Target, Saccharomyces cerevisiae LST7: MSSTVISLAHFCDKHGPRIISVTQSAEKGTLGEELLVPDYPTESYCESCLLQFPEESTRSMRCFIEDVPFITTQYSSIRYQLLNSIIKRAFSEETMIYDNMPFIFFDDLRGLNLVIGFKLYDENARGNERRYCFILTVDSRSHDDSMKMLSEHWNFIIGGFDKMIAYIKNIHKSEFLGKNKTVENNLETLNNNAFIGSYLRANKSKFGRNLVSLTDDKFLFVRIHKWNSFLLHTVMNENKLP

Starting antibody Fv: VH: QITLKESGPTLVKPTQTLTLTCTFSGFSLSTSGVAVSWIRQPPGKALEWLASIYWDDSKYNNPSLKSRLTVTKDTSKNQVVLTMTNMDPVDTATYYCARLEDYTYFDSWGQGTLVTVSS VL: DIQMTQSPSSLSTSVGDRVTITCRASQGISSYLAWYQQKPGKAPKLLIYDASSLESGVASRFSGSGSGTDFTFTISSLQPEDVATYFCQQFYSYPRTFGQGTKLEIK

Modelled complex:
Amino acid sequence: MSSTVISLAHFCDKHGPRIISVTQSAEKGTLGEELLVPDYPTESYCESCLLQFPEESTRSMRCFIEDVPFITTQYSSIRYQLLNSIIKRAFSEETMIYDNMPFIFFDDLRGLNLVIGFKLYDENARGNERRYCFILTVDSRSHDDSMKMLSEHWNFIIGGFDKMIAYIKNIHKSEFLGKNKTVENNLETLNNNAFIGSYLRANKSKFGRNLVSLTDDKFLFVRIHKWNSFLLHTVMNENKLP
Amino acid sequence: QITLKESGPTLVKPTQTLTLTCTFSGFSLSTSGVAVSWIRQPPGKALEWLASIYWDDSKYNNPSLKSRLTVTKDTSKNQVVLTMTNMDPVDTATYYCARLEDYTYFDSWGQGTLVTVSS
Amino acid sequence: DIQMTQSPSSLSTSVGDRVTITCRASQGISSYLAWYQQKPGKAPKLLIYDASSLESGVASRFSGSGSGTDFTFTISSLQPEDVATYFCQQFYSYPRTFGQGTKLEIK
């Protein structure tokens, strides 16, 4: 059985290419329990690398579309080495420009991968920017079958990734331009603890930032999970596409 | 069509333990971000959130009542149970169960059950 | 805990009038606010989520606005069936907290 997955990855200043989230499906009628990874080591992950759901006690998200479970985790125990190889290739690819232009690569080890890279401004990052990509991975038995599936869903997949990237960029831009009063109040609180505050403030400004922090949207990964689950379900349901 | 219904005693004496059951249909507690929550409303007063329980058995209790509240679920019966100890006349209220989706707001409510605490 | 303060606590006005209710949070809650309508003897009904998004099946005369700490709920033209108590509720964090309510009456 081939498995199609959607990944969100970034290039971490500290760790290099890292998966932030992976959305996968399990068999219809099951709960997909084998894909849940609620507790796992985070020692190789910094703040900017972490998948963060609104309630800190959960590290996985599951939804159901027509009795098919879709699960988003930061780590795929089933596909760990494959996905690590894929993101290393994607971020080393000379043709990726990080301007929403898609590119494709295929080989016998990594399967067919459709990649769209994008950038967000972050003053805490080297060069003041963070690099991200969404990746659709089609792990089919044949190159021809994978290319046929991709060509039939090309506009849908590209449009889907473009919409999510546009959403992320727009709310990031709004947060960047808005000069949030809540942030100023937090800075005032740090200043009211003042005799150590300037030192602590300098140390905090060097921390890599999570996408939730960059967008000020605590539900961001819930939205990404539901959207990626929708995209996967549509692509996997070949008989329903007009 | 989502439905929730509260059941349990309508009259409780001071110091007794209240047990309320929420029976629901039209959704599953197997979906992430979905919770069943308990909210109460004393007559003529504001709503007060009591507790929420999620698909993975994560639980949140109102800090002002935390030692008095226990919330559990039975996924096979589509039921959530609230237990509240040491009832007092000030706890007289209509008790609602409600669905919370995507870690957000209460999008579907039961009709509520009035619980009177008196000697 | 995030305190939600509504104003006014009660309001009496005429059919066809514009109604405005405000809700203030004790700290910033972004746009994570919902508005509910509760008629006597009934459960609350969700009208508005994310501060300004209208729930499916809710009349277009209802609207909401605001972000941060100050939020506004508006009925553009009051109808007789709108007599109810209206509540705001933050979903920024636990504990979830509600405003004390605004009782809306005609005349």
């Amino acid at each position: 059985m081939s498995s199609t997955v959607i990944s969100l990855a970034h290039f971490c200043d500290k760790h290099g290419p890292r998966i932030i989230s992976v959305t996968q499906s399990a068999e219809k009628g099951t709960l997909g329990e084998e894909l849940l990874v609620p507790d796992y080591p985070t020692e190789s992950y910094c703040e900017s690398c972490l998948l963060q759901f609104p309630e800190e006690s959960t590290r996985s998200m599951r939804c159901f579309i027509e009795d098919v479970p879709f699960i988003t985790t930061q780590y795929s125990s089933i596909r760990y080495q494959l996905l690590n190889s894929i993101i290393k290739r994607a971020f080393s690819e000379e043709t990726m420009i990080y301007d929403n232009m898609p590119f494709i690569f295929f080989d016998d080890l990594r399967g067919l991968n459709l990649v769209i890279g994008f950038k967000l401004y972050d003053e805490n990052a080297r060069g003041n920017e963070r690099r991200y990509c969404f990746i659709l991975t089609v792990d089919s038995r044949s190159h021809d079958d994978s290319m046929k599936m991709l060509s039939e869903h090309w506009n849908f997949i590209i449009g889907g990734f473009d919409k999510m990237i546009a959403y992320i960029k727009n709310i990031h831009k709004s947060e960047f331009l808005g000069k949030n009063k809540t942030v100023e109040n937090n800075l005032e609180t740090l200043n009211n603890n003042a005799f150590i505050g300037s030192y602590l403030r300098a140390n905090k400004s060097k921390f890599g930032r999570n996408l939730v922090s960059l967008t000020d949207d605590k539900f961001l990964f819930v939205r990404i999970h539901k959207w990626n689950s929708f995209l996967l379900h549509t692509v996997m349901n070949e008989n329903k596409l007009p | 069509q989502i439905t929730l219904k509260e059941s349990g005693p309508t009259l409780v004496k001071p110091t007794q333990t209240l047990t309320l059951t929420c029976t629901f249909s039209g959704f599953s507690l197997s979906t992430s971000g979905v919770a069943v929550s308990w909210i109460r409303q004393p007559p003529g007063k504001a709503l007060e959130w009591l507790a929420s329980i999620y698909w993975d058995d994560s639980k949140y209790n109102n800090p002002s009542l935390k030692s008095r509240l226990t919330v559990t679920k039975d996924t096979s019966k589509n039921q959530v149970v609230l237990t509240m100890t040491n009832m007092d006349p000030v706890d007289t209220a209509t008790y609602y169960c409600a669905r919370l989706e995507d870690y957000t707001y209460f999008d579907s409510w039961g009709q509520g059950t009035l619980v009177t605490v008196s000697s | 805990d995030i305190q939600m303060t509504q104003s006014p606590s009660s309001l009496s006005t005429s059919v066809g009038d514009r109604v405005t209710i405000t809700c203030r949070a004790s700290q910033g809650i972004s746009s994570y606010l919902a508005w509910y309508q509760q008629k006597p003897g009934k459960a609350p009904k969700l009208l508005i989520y994310d501060a300004s998004s209208l729930e499916s099946g809710v009349a277009s005369r209802f609207s909401g606005s605001g972000s941060g700490t100050d939020f506004t709920f508006t009925i553009s033209s009051l109808q007789p069936e709108d007599v109810a108590t209206y509540f705001c509720q933050q979903f920024y964090s636990y504990p979830r907290t509600f405003g004390q309510g605004t009782k809306l009456e005609i005349k």

Binder residues are marked HC (heavy chain) or LC (light chain) and numbered sequentially along each chain; unmarked residues belong to LST7. At the starting site, HC Ser30, HC Thr31 and HC Ser32 lie along the target strand from Met61 to Phe64, with HC Trp55 against Leu36 and Arg62. HC Tyr103 and LC Tyr94 meet the Glu55 loop. HC Thr104, LC Tyr32 and LC Phe91 gather around Phe219 in another loop, while HC Asp102 pairs with helical Lys226. Nothing is measured in a laboratory: every structure and effect is computed.

The variant with HC Ala35 to Ser, HC Thr104 to Ile and LC Asp50 to Glu, set against the starting design, is a far weaker predicted binder. Of these positions, only HC Thr104 originally makes a steady contact, with Phe219. The variant cannot be placed reliably on LST7, leaving the cause unresolved.

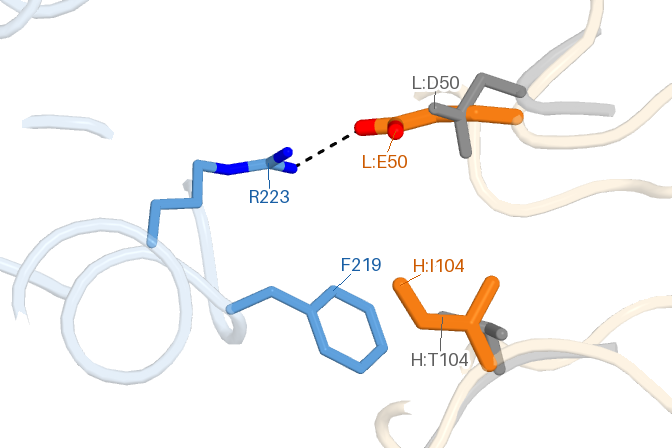
HC Thr104 to Ile and LC Asp50 to Glu near Phe219 and Arg223, with old side chains gray, new ones orange and target residues blue. Here and below, any dashes link polar atoms that lie close in one sampled model; only those that persist from model to model count as bonds in the text.

By the model's reckoning, the variant with HC Tyr103 to Phe and LC Asp50 to Glu binds much more weakly than the running best, still the starting design. The tyrosine rests against Pro54, Glu55 and Val222. Its hydroxyl may matter, but without a dependable structure neither substitution can be singled out.

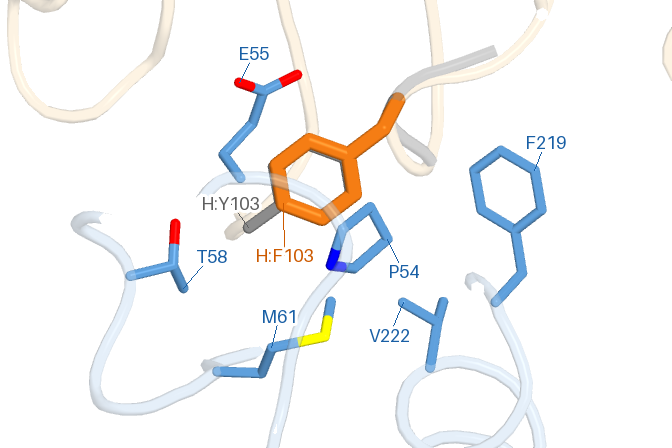
HC Tyr103 to Phe, with Pro54, Glu55, Phe219 and Val222.

With HC Ser52 to Leu, HC Asn61 to Tyr and LC Asp50 to Glu, the binder is expected to bind far less avidly. None of the original residues steadily touches LST7, and no convincing complex emerges. The larger side chains might disturb the antibody's own loops.

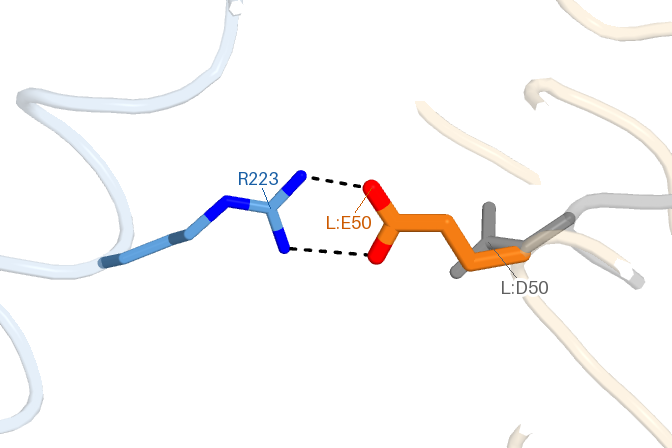
LC Asp50 to Glu, with Arg223.

The variant with HC Ser30 to Arg and HC Ser58 to Lys is predicted to gain greatly in affinity and becomes the running best. HC Arg30 keeps the backbone hydrogen bond to Arg62 and the contact with Phe64, and its longer side chain also reaches Leu31. HC Lys58 only grazes Glu55 and Ser57, though its charge may suit this acidic loop. Either could contribute, despite LC Tyr94 leaving Glu55.

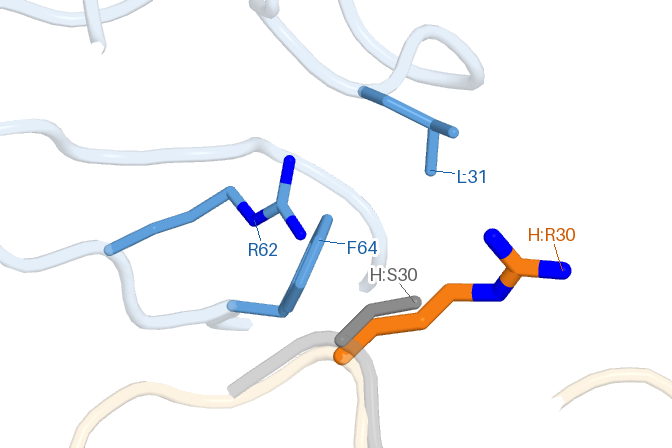
HC Ser30 to Arg, with Leu31, Arg62 and Phe64.

With HC Arg30 to Ser, HC Asp56 to Asn and HC Lys58 to Asp, computed binding comes out far weaker than for the running best. The Leu31 contact disappears and the antibody shifts, while HC Asn56 still merely brushes Thr58. HC Asp58 gains a hydrogen bond to Ser57, but nearby glutamates may disfavor its negative charge.

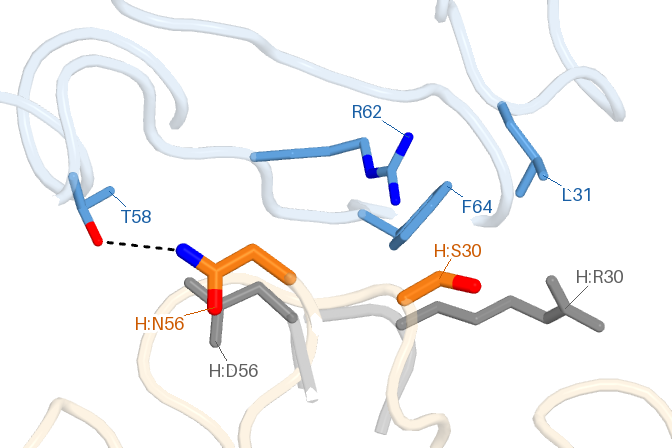
HC Arg30 to Ser and HC Asp56 to Asn, with Leu31, Thr58, Arg62 and Phe64.

The variant with HC Arg30 to Ser, HC Thr31 to Val and HC Lys58 to Ser, set against the running best, is a much weaker modelled binder. Leu31 is again released, and the valine contacts Phe64 where threonine meets Cys63. Undoing both adopted substitutions could account for the loss without implicating valine.

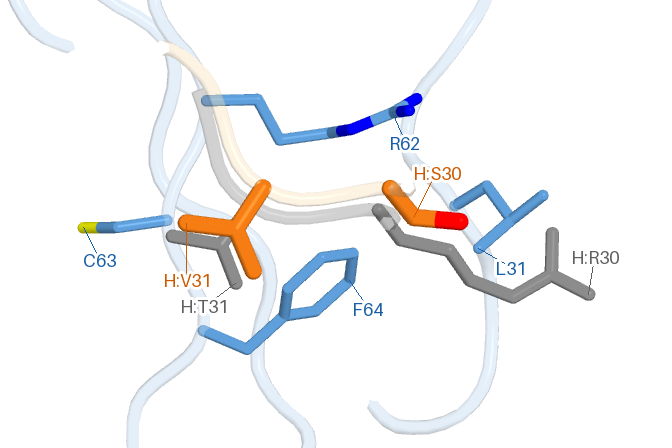
HC Arg30 to Ser and HC Thr31 to Val, with Leu31, Arg62, Cys63 and Phe64.

By the model's reckoning, the variant with HC Glu101 to Gln and LC Asp50 to Glu binds about as well as the running best, which is retained. The neutral glutamine gives up a salt bridge to Lys226, while LC Glu50, one methylene longer than aspartate, forms one with Arg223. These changes may offset each other. New hydrogen bonds to the backbone of Glu55 and Glu56 bring no evident net gain.

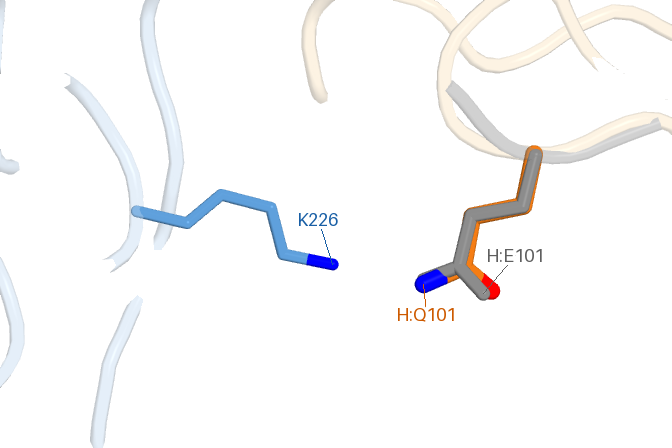
HC Glu101 to Gln, with Lys226.

With HC Arg30 to Ser, HC Lys58 to Ser and LC Arg96 to Tyr, the binder is predicted to bind far less avidly. No reliable complex forms, although only LC Tyr96 distinguishes this sequence from the start. LC Arg96 therefore seems to support the interface even without a steady target contact at this stage.

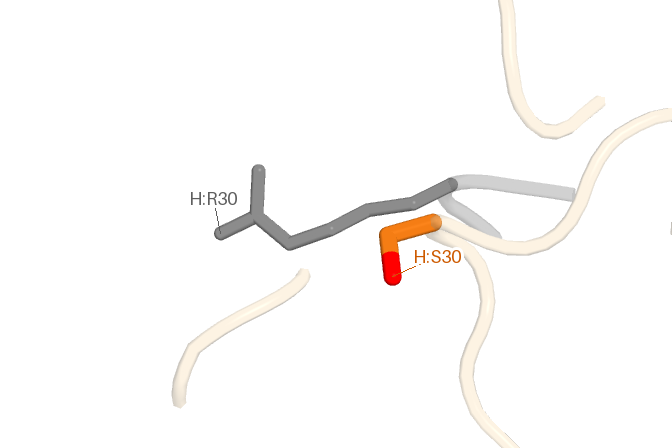
HC Arg30 to Ser, with the old binder overlaid on the new pose and no target residue near enough to draw.

The variant with HC Ala35 to Ser, HC Ser108 to Tyr, LC Ser30 to Asn and LC Asp50 to Glu is expected to gain slightly in affinity and is carried forward. LC Asn30 hydrogen-bonds to the backbone and side chain of Asp216, which serine scarcely reaches, and LC Glu50 pairs with Arg223. These polar contacts plausibly explain the gain, since neither HC position steadily engages LST7.

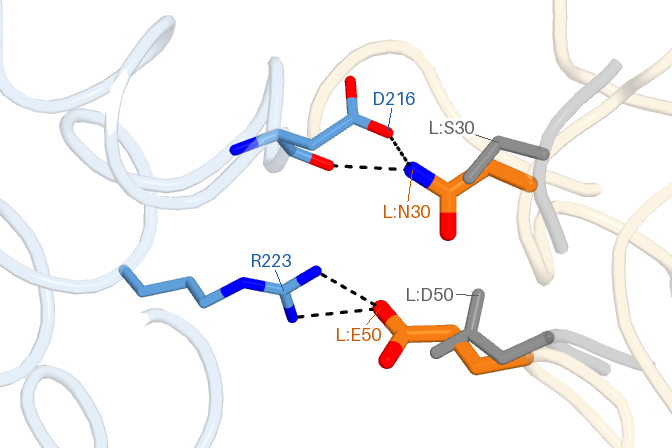
LC Ser30 to Asn and LC Asp50 to Glu, with Asp216 and Arg223.

With HC Asp57 to Arg, HC Glu101 to Gln and HC Tyr108 to Ser, modelled binding comes out slightly weaker than for the running best. The glutamate's salt bridge to Lys226 is lost; the other two positions make no steady contact. HC Trp55 also leaves Leu36 and Arg62, and these losses may outweigh a new hydrogen bond from LC Tyr32 to Asp217.

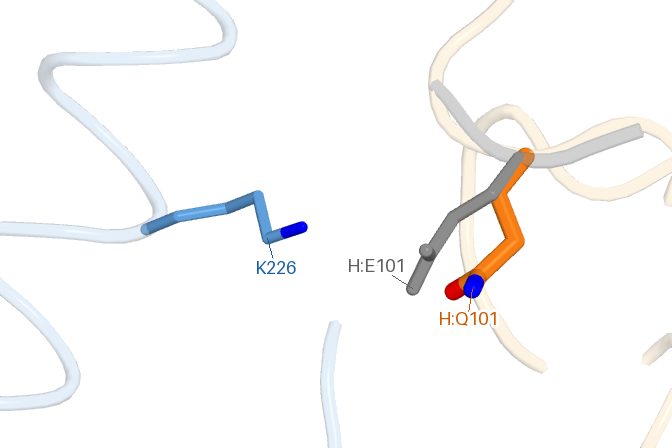
HC Glu101 to Gln, with Lys226.

The variant with HC Ser35 to Ala, HC Lys59 to Thr, HC Glu101 to Gln and HC Thr104 to Gln, set against the running best, is a stronger predicted binder and replaces it. HC Gln104 keeps the Phe219 contact, perhaps fitting the ring better with its longer, unbranched side chain. The other three new residues lack steady contacts, leaving HC Asp102 to pair with Lys226. Elsewhere, HC Arg30 exchanges Leu31 for a salt bridge with Asp67, which may also help.

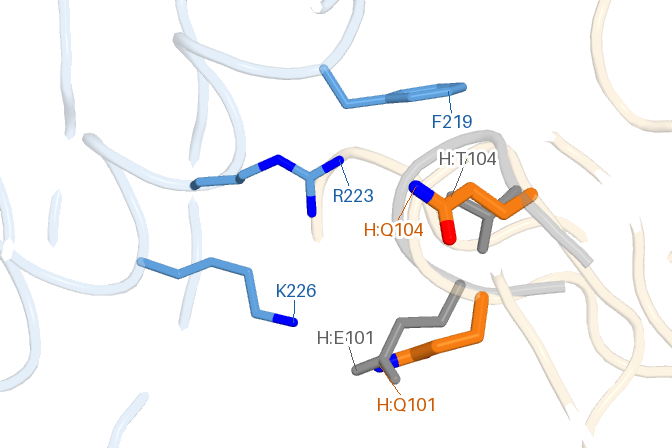
HC Thr104 to Gln and HC Glu101 to Gln, with Phe219, Arg223 and Lys226.

By the model's reckoning, the variant with HC Gln104 to Thr and LC Glu55 to Gln is a weaker binder than the running best. Threonine still meets Phe219, but HC Arg30 returns from Asp67 to Leu31. Because the LC position has no steady contact either way, the result suggests a preference for HC Gln104 without isolating it.

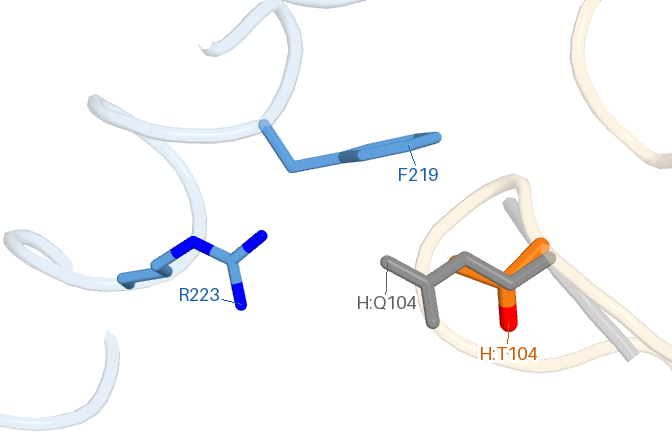
HC Gln104 to Thr, with Phe219 and Arg223.

With HC Asp56 to Glu, HC Tyr60 to Arg and LC Glu55 to Gln, the binder is expected to bind much as before, and the running best stands. HC Glu56 only skims Thr58. HC Arg60 replaces tyrosine's hydrogen bond and packing at target Glu55 with a salt bridge, while LC Tyr94 and LC Arg96 lose that residue. The glutamate appears simply to change partners.

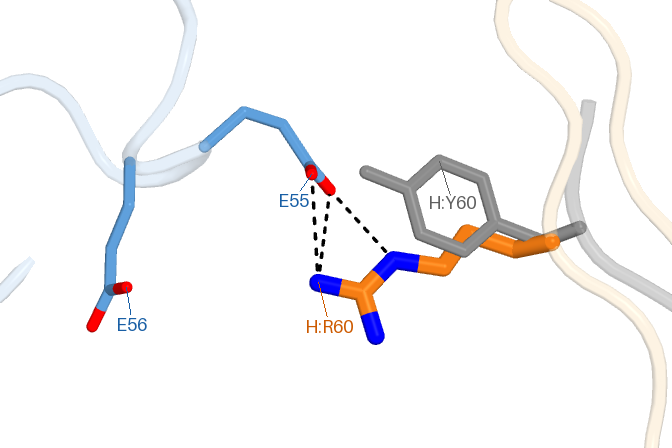
HC Tyr60 to Arg, with target Glu55 and Glu56.

The variant with HC Arg30 to Phe, HC Ser32 to Met and LC Tyr94 to Asn is predicted to lose a great deal of affinity. Phenylalanine cannot form the Asp67 salt bridge and lies against Gly32 and Glu33. Methionine adds contacts with Phe53, Thr58 and Ser60 but forfeits serine's hydrogen bonds to the Arg62 backbone, and the smaller asparagine hardly reaches Glu55. Extra hydrophobic bulk seems a poor exchange for polar pairing along the strand.

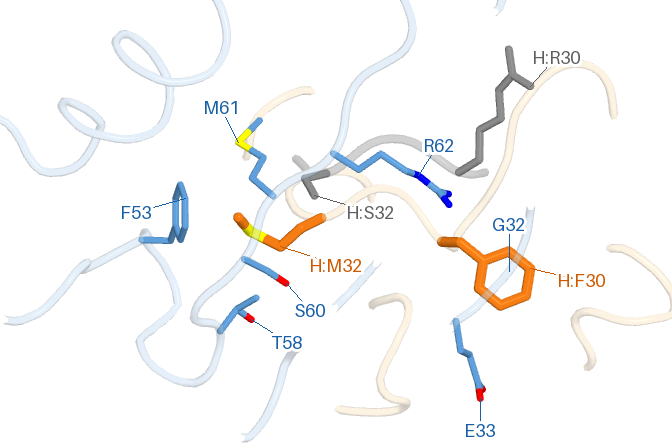
HC Ser32 to Met and HC Arg30 to Phe, with Gly32, Glu33, Phe53, Met61 and Arg62.

With LC Glu50 to Ser and LC Tyr94 to Arg, computed binding comes out weaker than for the running best. LC Arg94 gains salt bridges to Glu55 and Glu56, but the short, neutral serine abandons Arg223. HC Arg30 also loses Phe64 and Asp67, so the new charge pairs apparently fail to cover the losses.

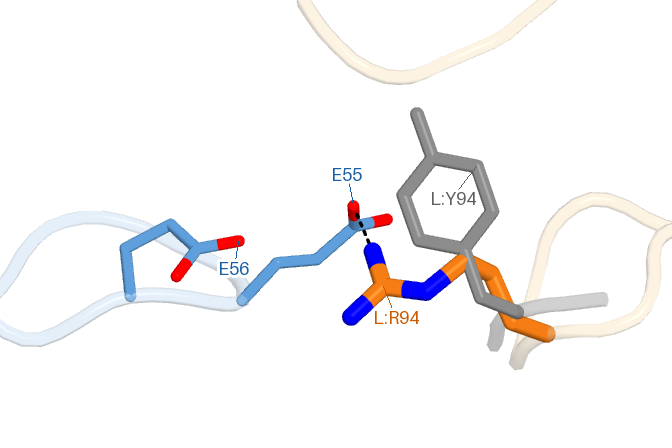
LC Tyr94 to Arg, with target Glu55 and Glu56.

The overall best design carries HC Ser30 to Arg, HC Ser58 to Lys, HC Lys59 to Thr, HC Glu101 to Gln, HC Thr104 to Gln, HC Ser108 to Tyr, LC Ser30 to Asn and LC Asp50 to Glu. Its interface is modelled with confidence, and its predicted binding is far stronger than at the start.

Final sequence: VH: QITLKESGPTLVKPTQTLTLTCTFSGFSLRTSGVAVSWIRQPPGKALEWLASIYWDDKTYNNPSLKSRLTVTKDTSKNQVVLTMTNMDPVDTATYYCARLQDYQYFDYWGQGTLVTVSS VL: DIQMTQSPSSLSTSVGDRVTITCRASQGINSYLAWYQQKPGKAPKLLIYEASSLESGVASRFSGSGSGTDFTFTISSLQPEDVATYFCQQFYSYPRTFGQGTKLEIK

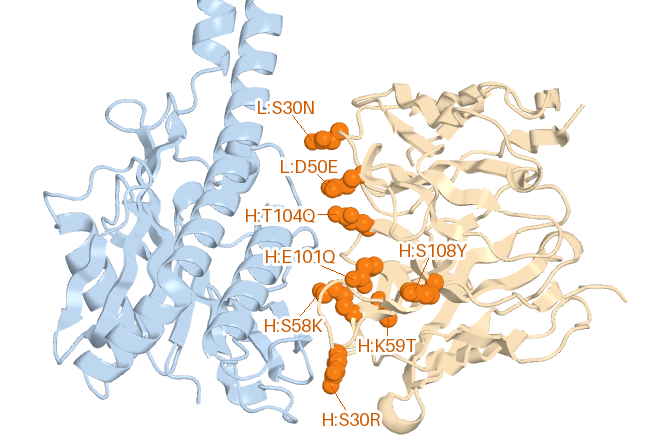
The final complex, with LST7 pale blue, the binder pale orange and side chains that differ from the start as orange spheres.

The predictions favor a binder that follows the Met61 to Phe64 strand, with a small HC Ser32 hydrogen-bonding to the Arg62 backbone, a long, basic HC Arg30 reaching Phe64 and Asp67, and HC Trp55 alongside. Around Phe219 they favor the aromatic HC Tyr103, LC Tyr32 and LC Phe91, together with HC Gln104. Acidic LC Glu50 and HC Asp102 complement Arg223 and Lys226, and the LC Asn30 amide suits Asp216. Target Glu55 appears adequately served by HC Tyr60, LC Tyr94 and LC Arg96, as variants replacing either tyrosine with arginine bring no net gain. Although most substitutions are tested only in combination, the predictions argue against bulky hydrophobic replacements along the strand, against restoring serine in place of HC Arg30 and HC Lys58, and against disturbing HC Tyr103 or LC Arg96.